# Changing a nanobody against an Asgard DUF3194 protein

The target is a DUF3194 domain-containing protein from the Asgard group.

Target sequence: MNTMARVTEIGLPQLTEEDIERLTEQCEEEITRFIFQMVPQKSIAELNVVCTLDLSDVLTLDVDLDITQKYDTGHSLDEILEQAAAHGQDWLERRLMEMKNK

Starting nanobody, numbered sequentially along the chain: QVQLQESGGGLVQAGGSLRLSCAASGTFLFVLLTGWYRQAPGKERELVAGIDRDGGLNYADSVKGRFTISRDNAKNTVYLQMNSLKPEDTAVYYCAVELPRADGGGGTKDYWGQGTQVTVSS

Co-folded model of the target and the binder:
Amino acid sequence: MNTMARVTEIGLPQLTEEDIERLTEQCEEEITRFIFQMVPQKSIAELNVVCTLDLSDVLTLDVDLDITQKYDTGHSLDEILEQAAAHGQDWLERRLMEMKNK
Amino acid sequence: QVQLQESGGGLVQAGGSLRLSCAASGTFLFVLLTGWYRQAPGKERELVAGIDRDGGLNYADSVKGRFTISRDNAKNTVYLQMNSLKPEDTAVYYCAVELPRADGGGGTKDYWGQGTQVTVSS
């Protein structure tokens, strides 16, 4: 299996601080949009979506999500938040790959 | 700085089971390979089980059918379920991830946990 050759082709784009700020805001927006598709917006009392994208010798993402409902809608909020965080990560990786190809 | 922490190792009799956990303190992006490696005294470190970027699973021949790797992305945790353990499985088990470098240097970087001892007695 020649996994190493395929791996070295995936390289990341060079990112400025402005890129980091913009991508972070966009990731938060994508996560928020995902949550609104899964949870009735009228039922939401509080929603906090914070992404931290850290650029060092590697790239890491921290997603901090918190949601409170005014009334129970039968949704599993913990599972939805887990899916929302995963969605944000997938979206960000795809966006970064699009930047690399340009 | 993201760190990897293994747990779940210990002493077990042959035929027994253990589940190893590897928790990351944050989320690495573009992980190319997440895996469990092991190193017995006097031997080279070997990949035991891995998950590649496309979700493909890879196992060493010596553990196929006995070990199962799984991942919980929401908890930033990867697991190794080890069943039907044999004395030959005795080793220090390491969690590792392979990532592309993001600092413009090219190539990849490996992050390793500190290891957890698994000892299987006869």

None of these binders was made or assayed; all structures and binding effects are predictions.

## Round 1: Phe30Ile + Leu99Phe

In the binder's CDR1, Phe30 lies against target Leu12, Glu93, Leu96 and Met97, while Leu99 in CDR3 touches target Val58. The pair is predicted to be harmful, so the starting design remains the incumbent. No reliable binding arrangement emerges. Isoleucine may fill the largely nonpolar patch less well than a ring, though either change could be responsible.

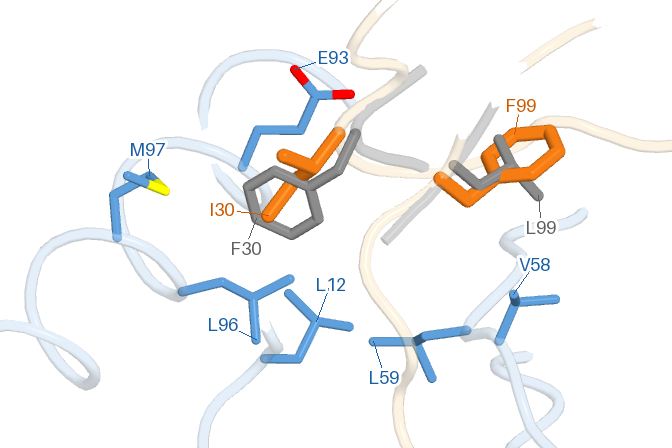
Phe30Ile + Leu99Phe near target Leu12, Val58, Glu93, Leu96 and Met97, with old side chains gray, new ones orange and target residues blue. Only one of the repeated predictions is pictured each time, with dashes for its possible hydrogen bonds; the discussion ignores those that don't recur across predictions.

## Round 2: Leu32Glu + Leu99Pro

Leu32 in CDR1 contacts target Val7 and Ile10, and binder Leu99 rests on target Val58. The modelled interaction gets much weaker, and both changes are dropped. The binder cannot be placed with confidence. A charge beside nonpolar residues could be costly, as could proline's constraint on the CDR3 backbone.

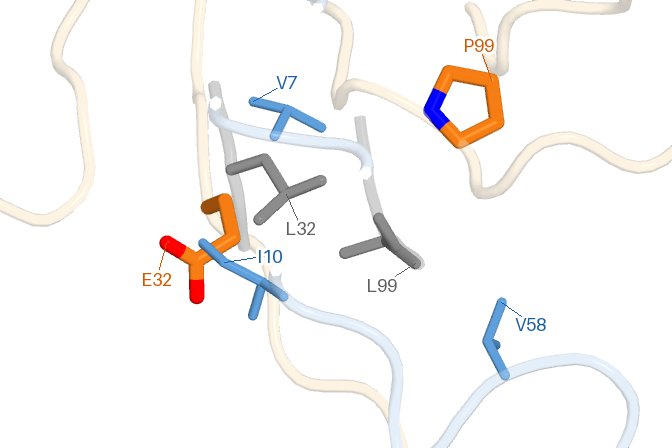
Leu32Glu + Leu99Pro overlaid on the incumbent's pose, with target Val7, Ile10 and Val58.

## Round 3: Leu29Tyr

Leu29 in CDR1 forms a backbone hydrogen bond with target Leu59 and nestles between that strand and the helix bearing Gln89 and Leu92. Tyrosine is predicted to be harmful, and leucine stays. The variant's placement is uncertain, but a plausible reading is that this space cannot accommodate a larger, polar-tipped ring.

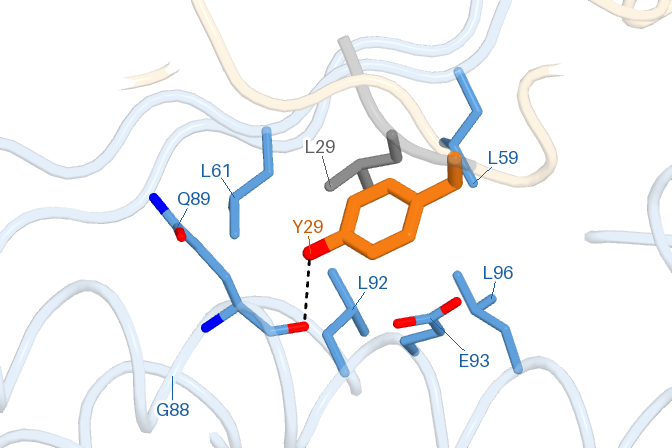
Leu29Tyr among target Leu59, Leu61, Gln89 and Leu92.

## Round 4: Leu99Val + Gly106Asn

Both positions lie in CDR3, where Leu99 touches target Val58 and Gly106 has no lasting partner. Together the changes strengthen the modelled interaction, giving a new incumbent. Val99 still meets Val58, Asn106 finds no consistent contact, and target Arg6 switches its salt bridge from binder Asp54 to Glu98. The loop may settle differently, but neither change can be credited alone.

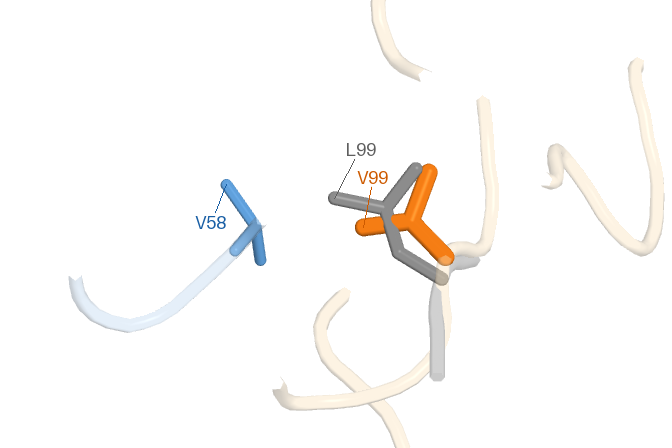
Leu99Val beside target Val58.

## Round 5: Leu29Tyr + Leu33Tyr

Within CDR1, Leu29 sits between the target's strand and helix, and Leu33 touches target Met4. This combination is predicted to be very harmful and is discarded. There is no dependable model of the complex. Tyr29 was already unfavorable alone, and Tyr33 may add to the problem.

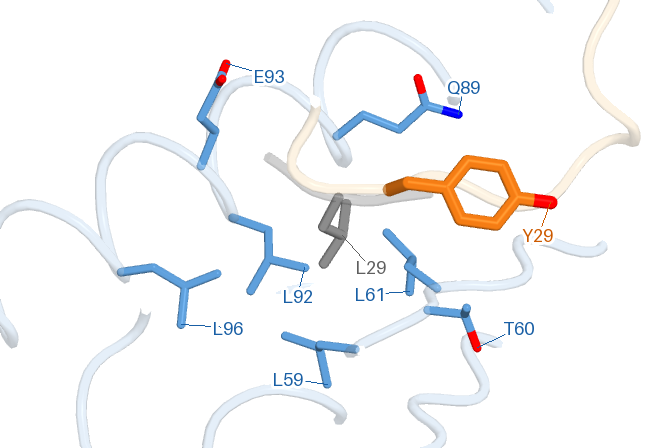
Leu29Tyr with target Leu59, Thr60, Leu61, Gln89 and Leu92.

## Round 6: Phe28Met + Leu32Phe

Phe28 in CDR1 covers target Val58 and Thr60, while binder Leu32 meets target Ile10. The modelled interaction weakens, so the incumbent stands. Met28 reaches only Val58, Phe32 keeps Ile10, and CDR3 loses packing against target Asp57. A flat ring at 28 may cover the strand better, although the bulk of Phe32 could also matter.

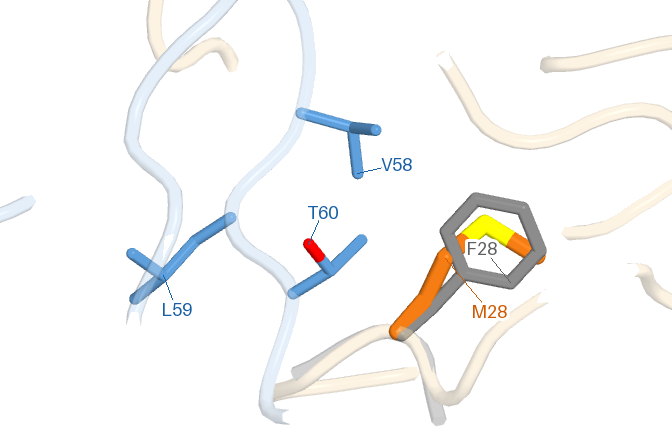
Phe28Met against target Val58, Leu59 and Thr60.

## Round 7: Asn58Tyr + Arg101Pro

Asn58 in CDR2 contacts target Met4, and Arg101 in CDR3 grazes target Leu12 and Asp57. A much weaker modelled interaction rules this pair out. With no trustworthy placement, the cause is open: proline might distort the loop next to binder Ala102, whose backbone bonds to Asp57, or tyrosine might crowd Met4.

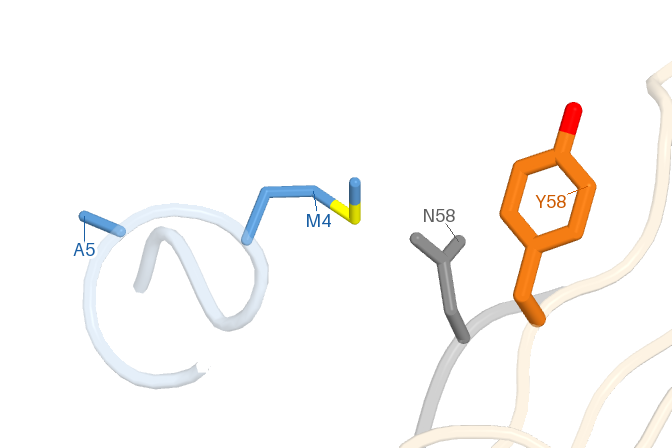
Asn58Tyr near target Met4 and Ala5.

## Round 8: Arg53Tyr + Gly105Ser

Arg53 in CDR2 touches target Ile10 and forms a salt bridge with Glu93; Gly105 in CDR3 has no regular contact. The changes are predicted to be helpful, and both are kept. Tyr53 only brushes Glu93, Ser105 gains no stable partner, and some contacts elsewhere disappear. The contacts do not explain this gain.

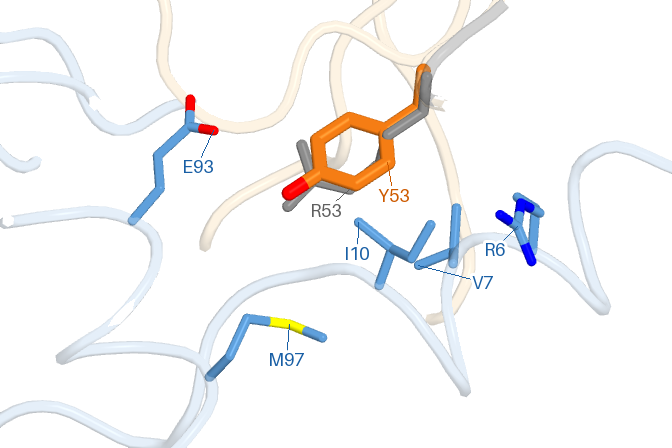
Arg53Tyr with target Ile10, Glu93 and Met97.

## Round 9: Pro100Leu

Pro100 in CDR3 leans on target Val7. With leucine the modelled interaction gets stronger, and the variant becomes the incumbent. Leu100 lies against target Gly11 and Leu12. Its longer nonpolar side chain probably reaches this loop more easily, and removing proline may also relax the backbone.

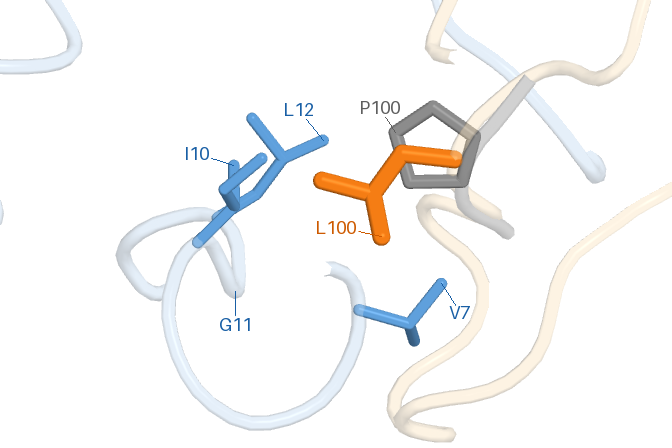
Pro100Leu near target Val7, Ile10, Gly11 and Leu12.

## Round 10: Tyr53Arg + Gly56Thr + Tyr111Phe

In the incumbent's CDR2, Tyr53 now hydrogen-bonds to target Glu93, while Gly56 has no settled contact. Tyr111 in CDR3 touches target Val58. The trio is predicted to be helpful and is carried forward. Arg53 restores the Glu93 salt bridge and meets target Met4, Thr56 stays unengaged, and Phe111 keeps Val58. Charge pairing may contribute, but round 8 improved while removing it, so arginine does not appear essential.

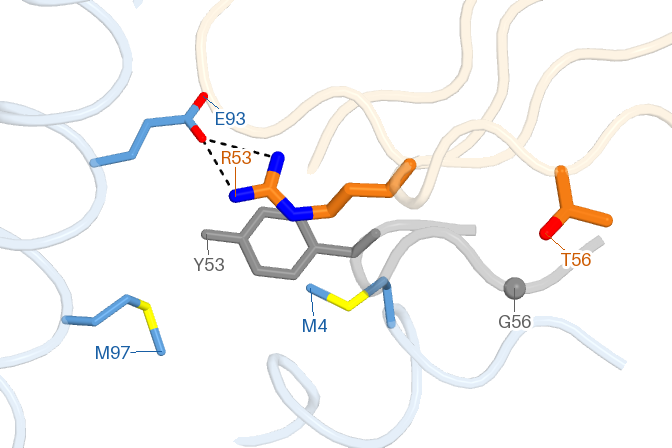
Tyr53Arg + Gly56Thr with target Met4, Glu93 and Met97.

## Round 11: Arg101Leu + Asn106Gly

In CDR3, Arg101 now forms a salt bridge with target Asp57. Binder Asn106 touches target Ile10 and hydrogen-bonds to the backbone of Glu9 and Gly11. Replacing both is predicted to be harmless but brings no gain, so the incumbent stays. Leu101 rests against Asp57, and Gly106 hardly reaches the target. The lost polar bonds may be worth little because water competes for them.

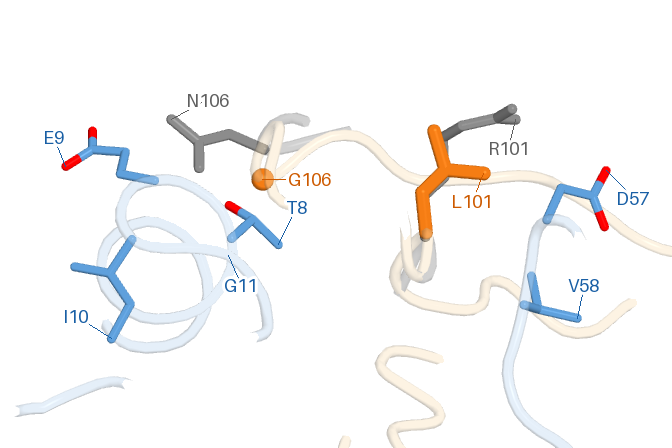
Arg101Leu + Asn106Gly near target Glu9, Ile10, Gly11 and Asp57.

## Round 12: Thr27Tyr + Leu33Phe

Thr27 in CDR1 pairs its backbone with that of target Leu61, and binder Leu33 currently lacks a consistent contact. The modelled interaction gets stronger, and both changes join the incumbent. Tyr27 retains the backbone bond, lies against target Leu61, Val63, Ala85, Ala86 and Gln89, and hydrogen-bonds to the Ala86 backbone. Framework Lys75 also gains a salt bridge with target Glu82. A ring spanning strand and helix is the likeliest explanation, though Phe33, which holds no target contact, could help indirectly.

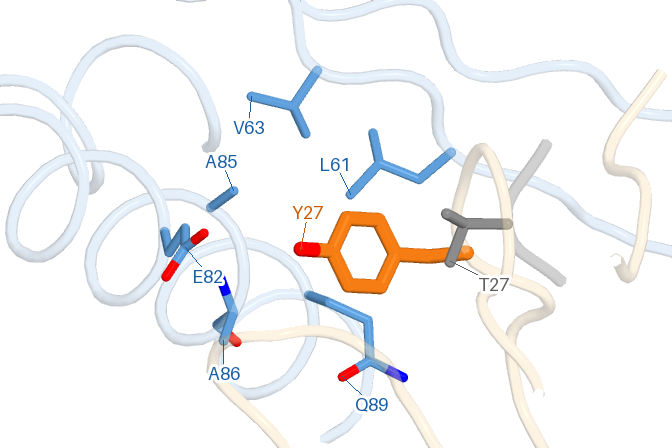
Thr27Tyr among target Leu61, Val63, Ala85, Ala86 and Gln89.

## Round 13: Leu32Gln

Binder Leu32 now sits against target Thr8. Glutamine leaves the modelled interaction about the same and is not adopted. Gln32 only skims Thr8, suggesting that nonpolar packing here contributes little.

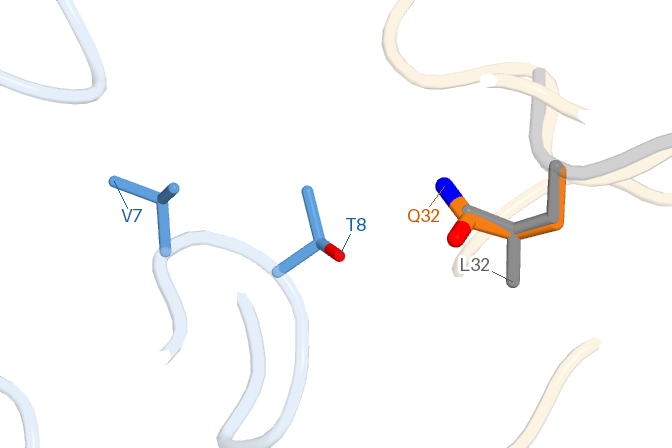
Leu32Gln beside target Val7 and Thr8.

## Round 14: Gly26Lys + Val99Tyr

Gly26 in CDR1 makes glancing contact with target Leu61, and Val99 in CDR3 meets target Val58. The pair is predicted to be very harmful, leaving the incumbent in place. Lys26 reaches target Asp62 and Tyr99 keeps Val58, but binder Tyr27 loses its packing against Leu61, and CDR3 loses contacts with target Asp57. Glycine's flexibility may help position Tyr27, or a ring at 99 may displace CDR3.

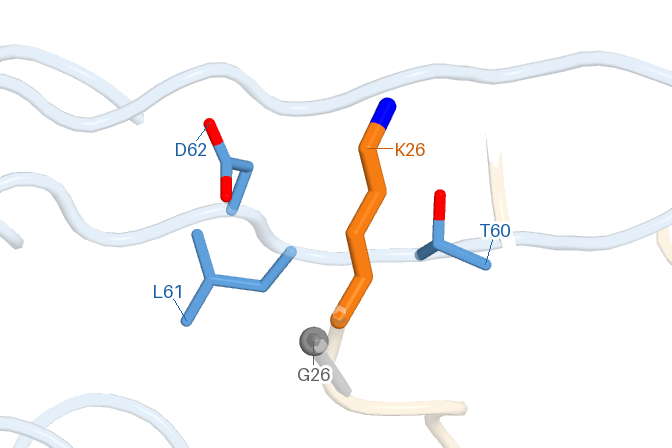
Gly26Lys near target Thr60, Leu61 and Asp62.

## Round 15: Val31Lys + Arg101Tyr

Val31 in CDR1 lies just within reach of target Glu93, while binder Arg101 pairs with target Asp57. Predicted binding is essentially unchanged, and neither change is kept. Lys31 forms no salt bridge with Glu93, and Tyr101 lies against Asp57. As in round 11, the charge at 101 seems dispensable.

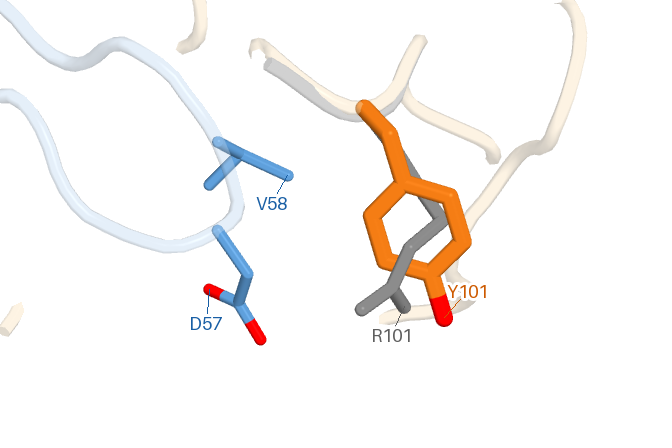
Arg101Tyr beside target Asp57 and Val58.

## Round 16: Phe111Tyr

Phe111 in CDR3 contacts target Val58. Restoring tyrosine is predicted to be harmless, with no advantage over the incumbent, which stays. Either ring meets Val58, so the hydroxyl probably matters little. This hints that the gain in round 10 came from CDR2.

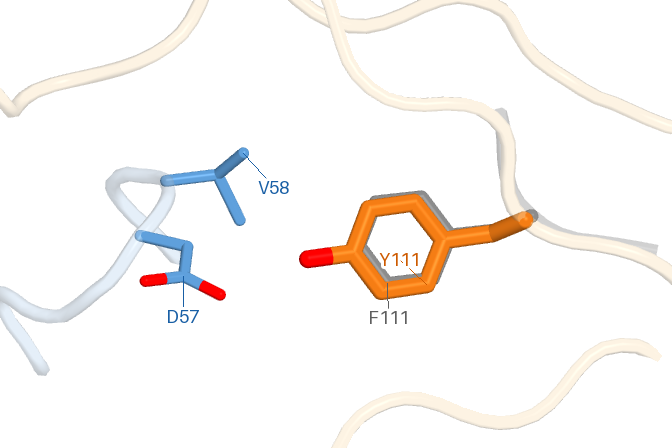
Phe111Tyr beside target Asp57 and Val58.

## The best design

The incumbent from round 12 is the best overall, with a confidently modelled interface and much stronger predicted binding than the start. It carries Thr27Tyr + Leu33Phe + Gly56Thr + Leu99Val + Pro100Leu + Gly105Ser + Gly106Asn + Tyr111Phe.

Its sequence: QVQLQESGGGLVQAGGSLRLSCAASGYFLFVLFTGWYRQAPGKERELVAGIDRDGTLNYADSVKGRFTISRDNAKNTVYLQMNSLKPEDTAVYYCAVEVLRADGSNGTKDFWGQGTQVTVSS

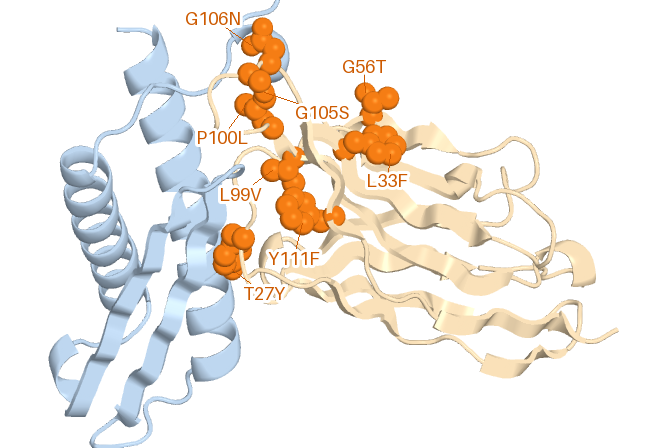
The whole complex, with the target pale blue, the binder pale orange and side chains that differ from the start as orange spheres.

## What this target wants

The predictions favor a CDR1 that pairs its backbone with target Leu59 and Leu61 and fills the surface between that strand and the neighboring helix. In the binder, that means tyrosine at 27, leucine at 29 and probably phenylalanine at 28 and 30.

In CDR3, they favor leucine at 100 against target Leu12, with a compact nonpolar residue at 99 and either phenylalanine or tyrosine at 111 around target Val58. Binder Ala102 and Lys109 hold target Asp57, although neither was varied. Binder positions 31 and 101 look tolerant, 32 accepts glutamine, and the salt bridges from 53 and 101 appear optional.

The clearest thing to avoid is tyrosine at binder position 29. Rings at 99, proline at 99 or 101, lysine at 26, glutamate or phenylalanine at 32, and tyrosine at 33 or 58 are also suspect, but each was predicted to be harmful only alongside another change.